Researcher: A tryptophan sits on a strand near the C-terminus of our target, D-aminoacyl-tRNA deacylase from Pectobacterium carotovorum subsp. carotovorum.

The target sequence is: MIALIQRVSSASVTVEGKVIGEIDKGLLILLGVEQGDDEQKATRLCERVLGYRIFGDDDGKMNLNVRQAGGNVLVVSQFTLVADTQRGMRPGFSRGAHPSEADRLYQYFVGQCREQGVHTETGQFAADMKVALVNDGPVTFWLQT

The starting minibinder, 63 residues long, is: QLIITLRAKTLEEVEKLREEVLEKYGDNERVYRAAMAALDLMASNLEQGKVSESKFTLIFVDD

The predicted pose of the binder on its target:
Amino acid sequence: MIALIQRVSSASVTVEGKVIGEIDKGLLILLGVEQGDDEQKATRLCERVLGYRIFGDDDGKMNLNVRQAGGNVLVVSQFTLVADTQRGMRPGFSRGAHPSEADRLYQYFVGQCREQGVHTETGQFAADMKVALVNDGPVTFWLQT
Amino acid sequence: QLIITLRAKTLEEVEKLREEVLEKYGDNERVYRAAMAALDLMASNLEQGKVSESKFTLIFVDD
């Protein structure tokens, strides 16, 4: 399971002209669900994402995770993280899960973020989402289980 | 450590970057997929008129 995480000062998801999820300070989390993913991998990835030290402390050092920084999370399912290349599947590339399993584990991952006590906003699985963000520096990381 | 900076002012520049990412990183799953997802976000922000230029800096740590 893949999380591409971006530190933001704000982020939102709009579907059909309506904002359906929105945060101020925190993380935009792009989630990719792979074939063979399960709840154990989703739980482990949630722990790694929420524990990742990318927020500044009082000295400006990246020693805080999103929870310690008082940030929120916006979780968006992103098929591009598990898509083939435009020239077809490359040997050794992982495959995306079937849509029904991807949706189930996306919802499970969101639930894990909430169980960790983090305010969690979501996109809409398989919708035509318009994602907007204000980057909070060049802090973008790939995490995978 | 690998660091990749993606920068575009227009959707045409985003599409050019997609071609370059495929050319340069098409055999590297992690780098290719991360860069393409970042370009999707850049395109979304540019289309919505939220920014005049979009930039992402991707940091890949070895572990």
């Amino acid at each position: 399971m893949i999380a591409l995480i971006q530190r933001v000062s704000s982020a939102s998801v709009t579907v059909e002209g309506k904002v359906i999820g929105e945060i101020d300070k925190g993380l935009l989390i792009l989630l990719g669900v792979e074939q063979g993913d399960d709840e154990q991998k989703a739980t482990r990835l949630c722990e790694r994402v929420l524990g990742y030290r990318i927020f500044g402390d009082d000295d400006g050092k990246m020693n805080l995770n999103v929870r310690q920084a008082g940030g929120n999370v916006l979780v968006v399912s992103q098929f591009t993280l598990v898509a083939d290349t435009q020239r077809g599947m490359r040997p050794g590339f992982s495959r995306g899960a079937h849509p029904s399993e991807a949706d189930r584990l996306y919802q499970y991952f969101v639930g894990q973020c909430r169980e960790q006590g983090v305010h969690t906003e979501t996109g809409q699985f398989a919708a035509d989402m318009k994602v907007a963000l204000v980057n909070d520096g060049p802090v973008t990381f790939w995490l995978q289980t | 450590q690998l660091i990749i900076t993606l920068r575009a002012k227009t959707l045409e520049e985003v599409e050019k970057l997609r071609e370059e990412v495929l050319e340069k990183y098409g055999d590297n799953e992690r780098v290719y997929r991360a860069a393409m997802a970042a370009l999707d976000l850049m395109a979304s922000n540019l289309e919505q008129g939220k920014v005049s230029e979009s930039k992402f800096t991707l940091i890949f740590v070895d572990d």

How do they meet?

Modeller: Every structure and binding effect here is computed, and however plausible, none is measured. That tryptophan, target W142, touches binder R30, A34 and F60. Along the binder's second helix, R33 hydrogen bonds to the backbone of target L81, V82, A83 and S94, while binder L41 rests against target L28, L30, V131 and L133. The binder's second strand pairs with the target's backbone at T140.

Researcher: Taking that as the parent sequence, what happens with R18Y, A34Y and M36N?

Modeller: Predicted binding is greatly reduced. In the parent sequence, R18 on the first helix grazes target Q86, while A34 and M36 on the second lie by target W142 and T80. The mutant cannot be placed reliably, so its contacts are unknown. Tyrosine might crowd the tryptophan, but no substitution can be blamed individually.

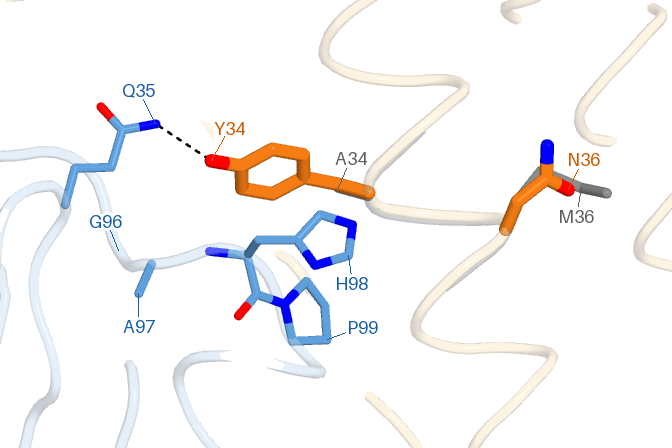
Binder A34Y and M36N near target Q35, H98 and P99, with the old binder overlaid on the new pose, old side chains gray, new ones orange and target residues blue. In every panel, a dashed line is a polar contact in that particular model; the text counts only contacts that most of the models share.

Researcher: What about R30L, A34L and I59S?

Modeller: Together they are predicted to be neutral, so the parent sequence stays. The binder sits differently, however. Its positions 30 and 34 leave target W142 for target Q6 and L30, and its strand residue 59 trades backbone pairing with target T140 for V131 and L133. A similar result in another pose says little about what the original site tolerates.

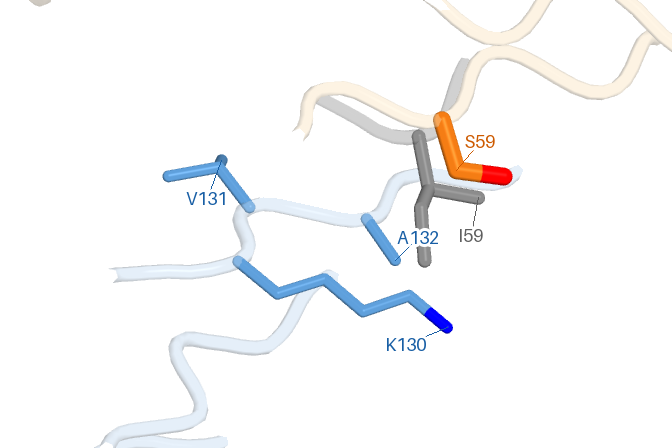
Binder I59S with target K130, V131 and A132, the old binder overlaid on the new pose.

Researcher: And R33T alone, in the second helix?

Modeller: That substitution is predicted to be deleterious. Threonine still touches target V82 and W142 and hydrogen bonds to target R90, but arginine's bonds to the target backbone disappear, as does the salt bridge from binder E23 to target R87. Threonine probably lacks the reach and the hydrogen bond donors to replace arginine.

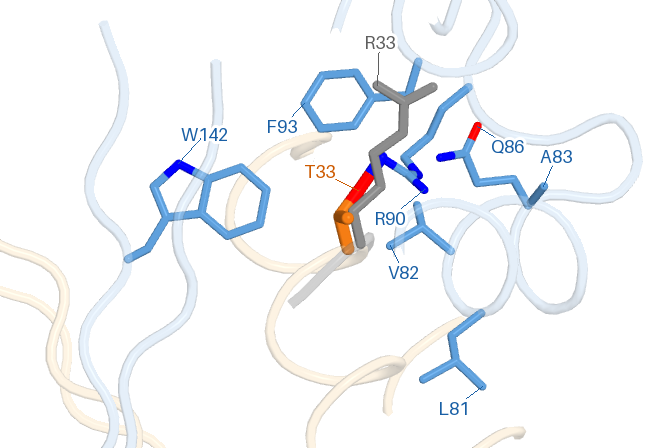
Binder R33T among target L81, V82, R90, F93 and W142.

Researcher: How does the mutant with E29Q and D40N fare?

Modeller: Its predicted binding is reduced. Binder loop residue 29 no longer puts a negative charge near target E34, but it exchanges hydrogen bonding to target S94 for Q86. In the second helix, N40 keeps the hydrogen bond to target T80 with less packing. The salt bridge to target R87 goes too. These losses may outweigh any relief of repulsion, though the two substitutions cannot be separated.

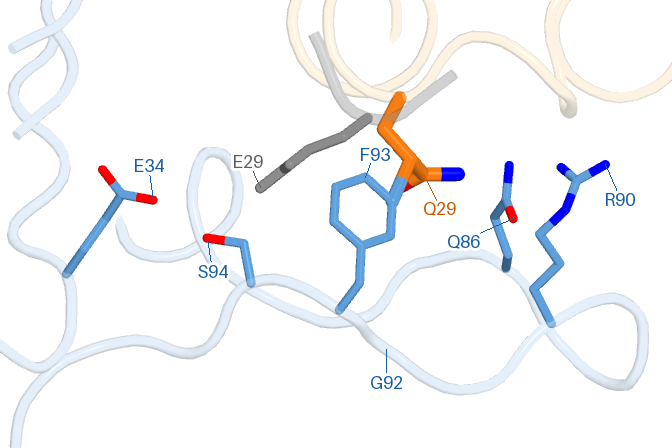
Binder E29Q with target E34, Q86, F93 and S94.

Researcher: What do A37V, N45Q and I59Y do?

Modeller: Predicted binding is improved, and this becomes the parent sequence. In the second helix, A37 touches only target L81, whereas valine also reaches L4, Q78 and T80, apparently filling spare room. Binder Q45 keeps the bond to target L133 and adds one to N135. On the strand, Y59 extends backbone pairing from target T140 to W142. Some contacts are lost, including binder Q48's bond to target V131, and the credit belongs to the set as a whole.

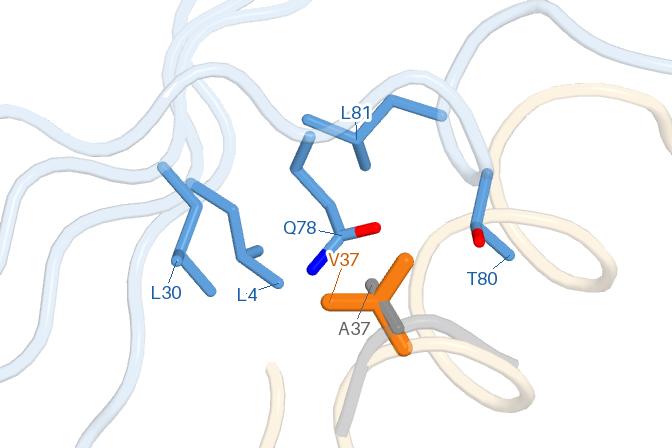
Binder A37V with target L4, L30, Q78, T80 and L81.

Researcher: What about R18W, on the first helix?

Modeller: It is predicted to be strongly deleterious. Binder R18 has no persistent target contact in the parent sequence, yet the mutant finds no dependable placement. The contacts do not explain this. The earlier mutant containing R18Y also fares badly, so an aromatic ring here might disturb the binder itself.

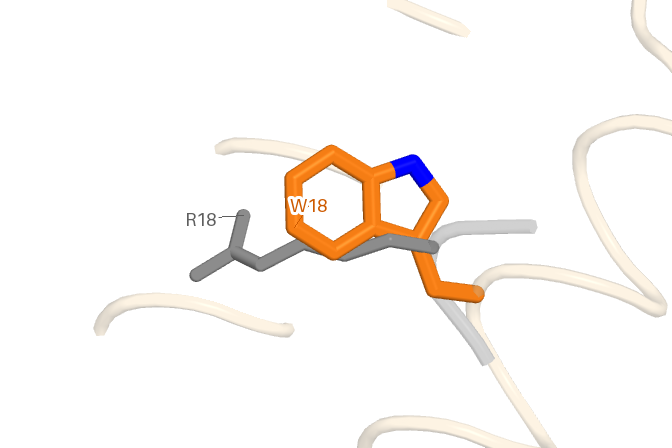
Binder R18W, with no target residue near enough to draw.

Researcher: And F56Y, in the second strand?

Modeller: Predicted binding is sharply reduced. Binder F56 lies against target Q6 and L133, and with tyrosine the arrangement of the complex becomes uncertain. The only addition is a hydroxyl, which may lack room or a hydrogen bond partner to repay the cost of burying it.

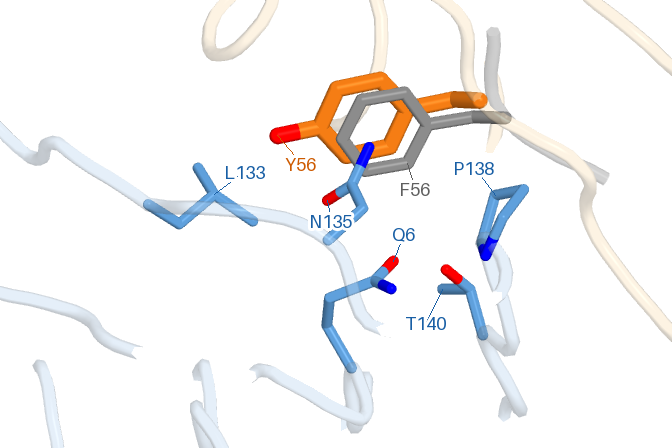
Binder F56Y with target Q6, L133, N135, P138 and T140.

Researcher: What does L41W do in the second helix?

Modeller: This substitution is predicted to be highly deleterious. Leucine fits against the hydrophobic side chains of target L28, V131 and L133, while the mutant has no trustworthy pose. Tryptophan is also hydrophobic, but its broad, rigid ring is probably too large for that patch.

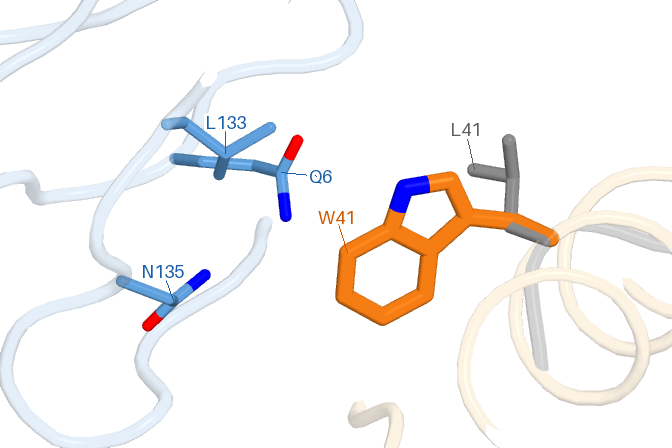
Binder L41W with target Q6, L133 and N135, the old binder overlaid on the new pose.

Researcher: How about R33W?

Modeller: Predicted binding is reduced. The pose shifts, and the ring finds broad contact, including target I2, L4, V82 and W142, plus a hydrogen bond to target Q78. Arginine's bonds to the backbone of target L81, V82 and S94 are gone. As with threonine, the new contacts seem not to make up for them.

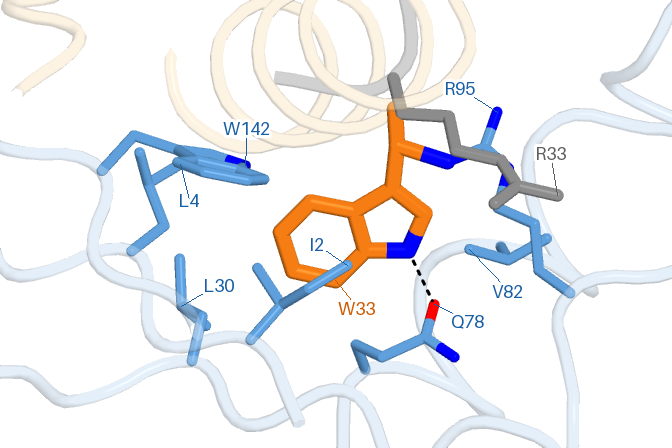
Binder R33W among target I2, L4, Q78, V82, R95 and W142.

Researcher: What follows from N28G, in the loop between the helices?

Modeller: Predicted binding is greatly improved, making this the parent sequence. Asparagine only brushes target F93, whereas glycine's backbone hydrogen bonds to target R95. Glycine allows backbone angles that most residues resist, which may let the loop settle differently. Binder E29 also leaves the like charge of target E34, although it loses its bond to the target S94 backbone, and binder R33 now lies near the positive target R95.

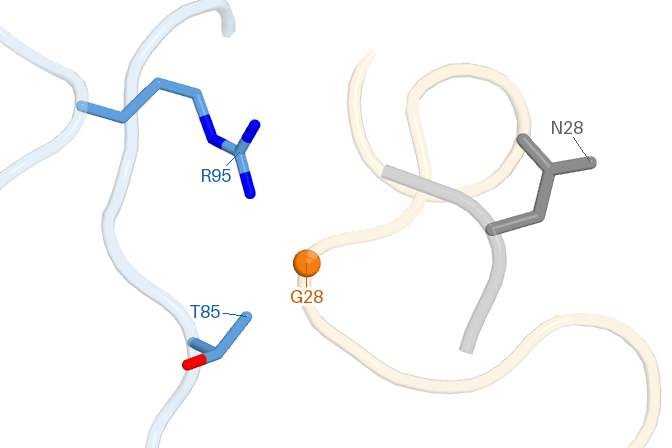
Binder N28G with target T85 and R95, the old binder overlaid on the new pose.

Researcher: With that loop in place, what does R33V do?

Modeller: Valine is predicted to be deleterious. It touches target L81 and W142 and removes the like-charge pairing with target R95, but its side chain cannot hydrogen bond to the L81 backbone. Threonine, tryptophan and valine all lose that bond, which suggests it is worth keeping even beside another arginine.

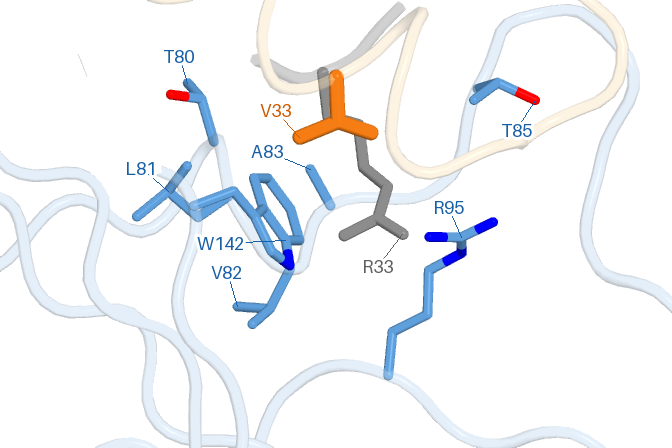
Binder R33V with target L81, V82, R95 and W142.

Researcher: And V37Q together with V61M?

Modeller: Predicted binding is much reduced, and the mutant has no reliable position on the target. In the parent sequence, V37 nestles among target L4, Q78, T80 and L81. Binder V61, just past the second strand, touches target Y52 and F141 and pairs with the backbone of W142. Both replacements are longer, and glutamine could bury a polar amide, so either or both may be responsible.

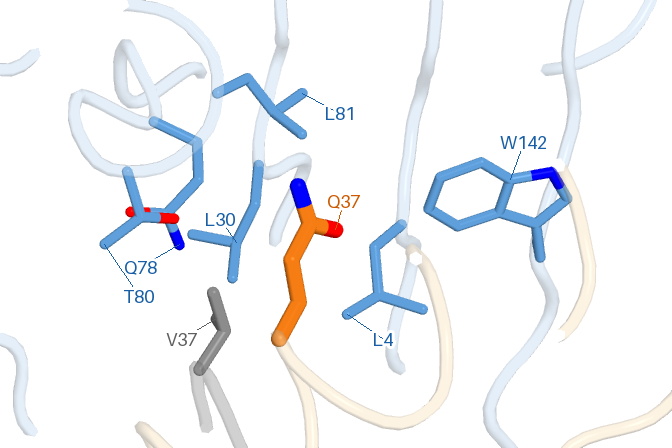
Binder V37Q with target L4, Q78, T80 and L81.

Researcher: What about D27P and A34G?

Modeller: The pair is predicted to be beneficial and joins the parent sequence. In the binder's loop, D27 touches target Q86, while proline spreads across D84, T85 and Q86 and may stiffen the turn. In the helix, G34 has only faint contact with target W142, where alanine rests against it, but binder R33 now reaches that ring. Glycine may be making room, though neither substitution is seen alone.

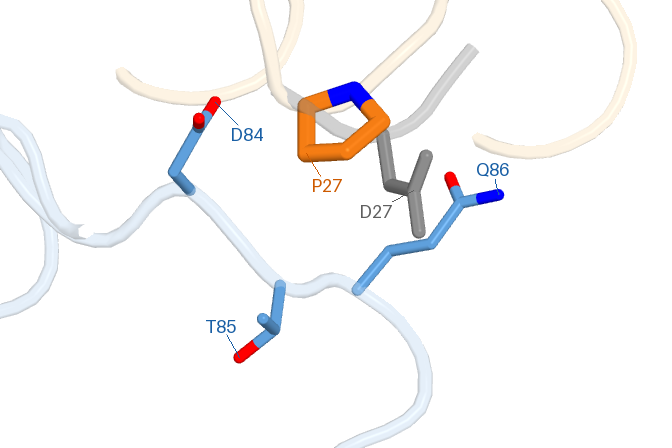
Binder D27P with target D84, T85 and Q86.

Researcher: How does L58V, in the second strand, compare?

Modeller: Predicted binding is slightly improved, and the substitution is carried forward. Leucine by now only skims target T140, and valine lightly touches both T140 and L4. Binder L41 regains target L30, while binder K55 loses target P138. Valine's preference for strands may help, but the contacts offer no clear explanation.

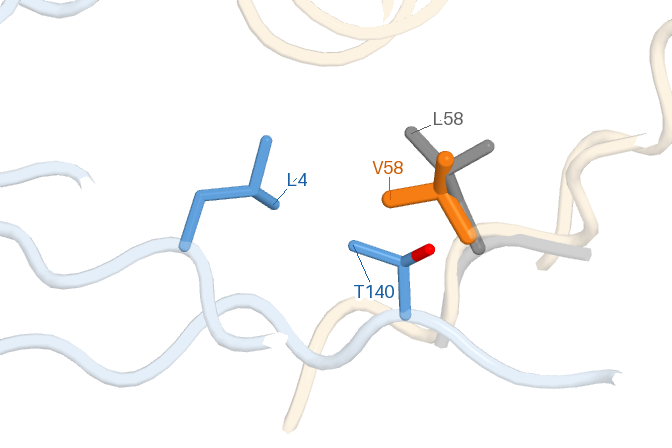
Binder L58V with target L4 and T140.

Researcher: And E12A, on the first helix?

Modeller: Predicted binding is essentially unchanged, so the parent sequence keeps E12. Neither side chain makes lasting contact with the target. Binder R33 and L41 lose contact with target R95 and L28 respectively, at no evident cost.

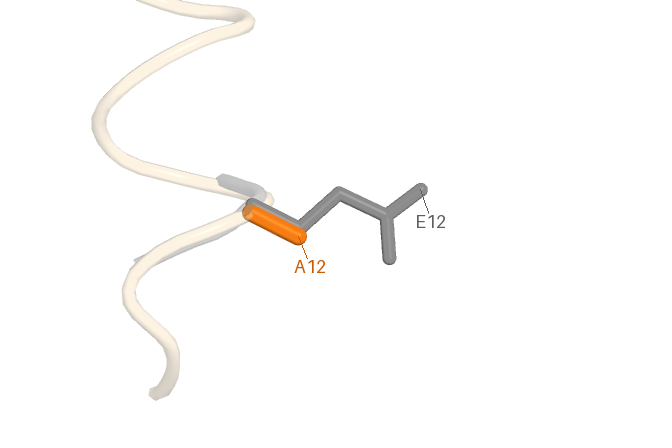
Binder E12A, with no target residue near enough to draw.

Researcher: Which design comes out best overall?

Modeller: The one carrying D27P, N28G, A34G, V58 in place of L58, and the set A37V, N45Q and I59Y. Its predicted binding is greatly improved over the start, and its interface is modelled with confidence.

Its sequence is: QLIITLRAKTLEEVEKLREEVLEKYGPGERVYRGAMVALDLMASQLEQGKVSESKFTVYFVDD

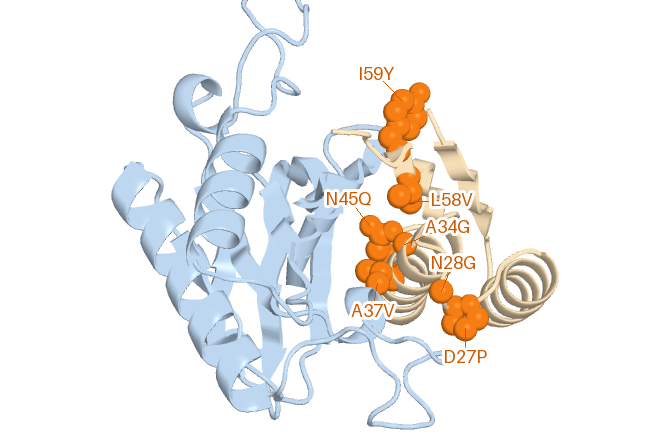
The whole final complex, with the target pale blue, the binder pale orange and side chains that differ from the start as orange spheres.

Researcher: What does this target want from a binder, then?

Modeller: The predictions favor a closely fitted helix beside a strand that pairs with the target's own. On the binder's helix, they favor arginine at 33 to reach the target L81 backbone, a compact valine at 37 against target L4 and L81, and leucine at 41 on the patch around target V131 and L133. Binder S44 and Q45 add hydrogen bonds to that patch's backbone.

Binder T57, Y59 and V61 pair with the backbone along target T140 to W142, with phenylalanine preferred at binder 56. In the binder's loop, glycine at 28, bonding to target R95, gives the clearest single predicted gain. Binder P27, G34, V37, Q45 and Y59 are supported only in combination.

The predictions argue against replacing binder R33, putting tryptophan at 18 or 41, or adding a hydroxyl at 56. Less certainly, because they come with other substitutions, they disfavor tyrosine at 34, glutamine at 37 and methionine at 61.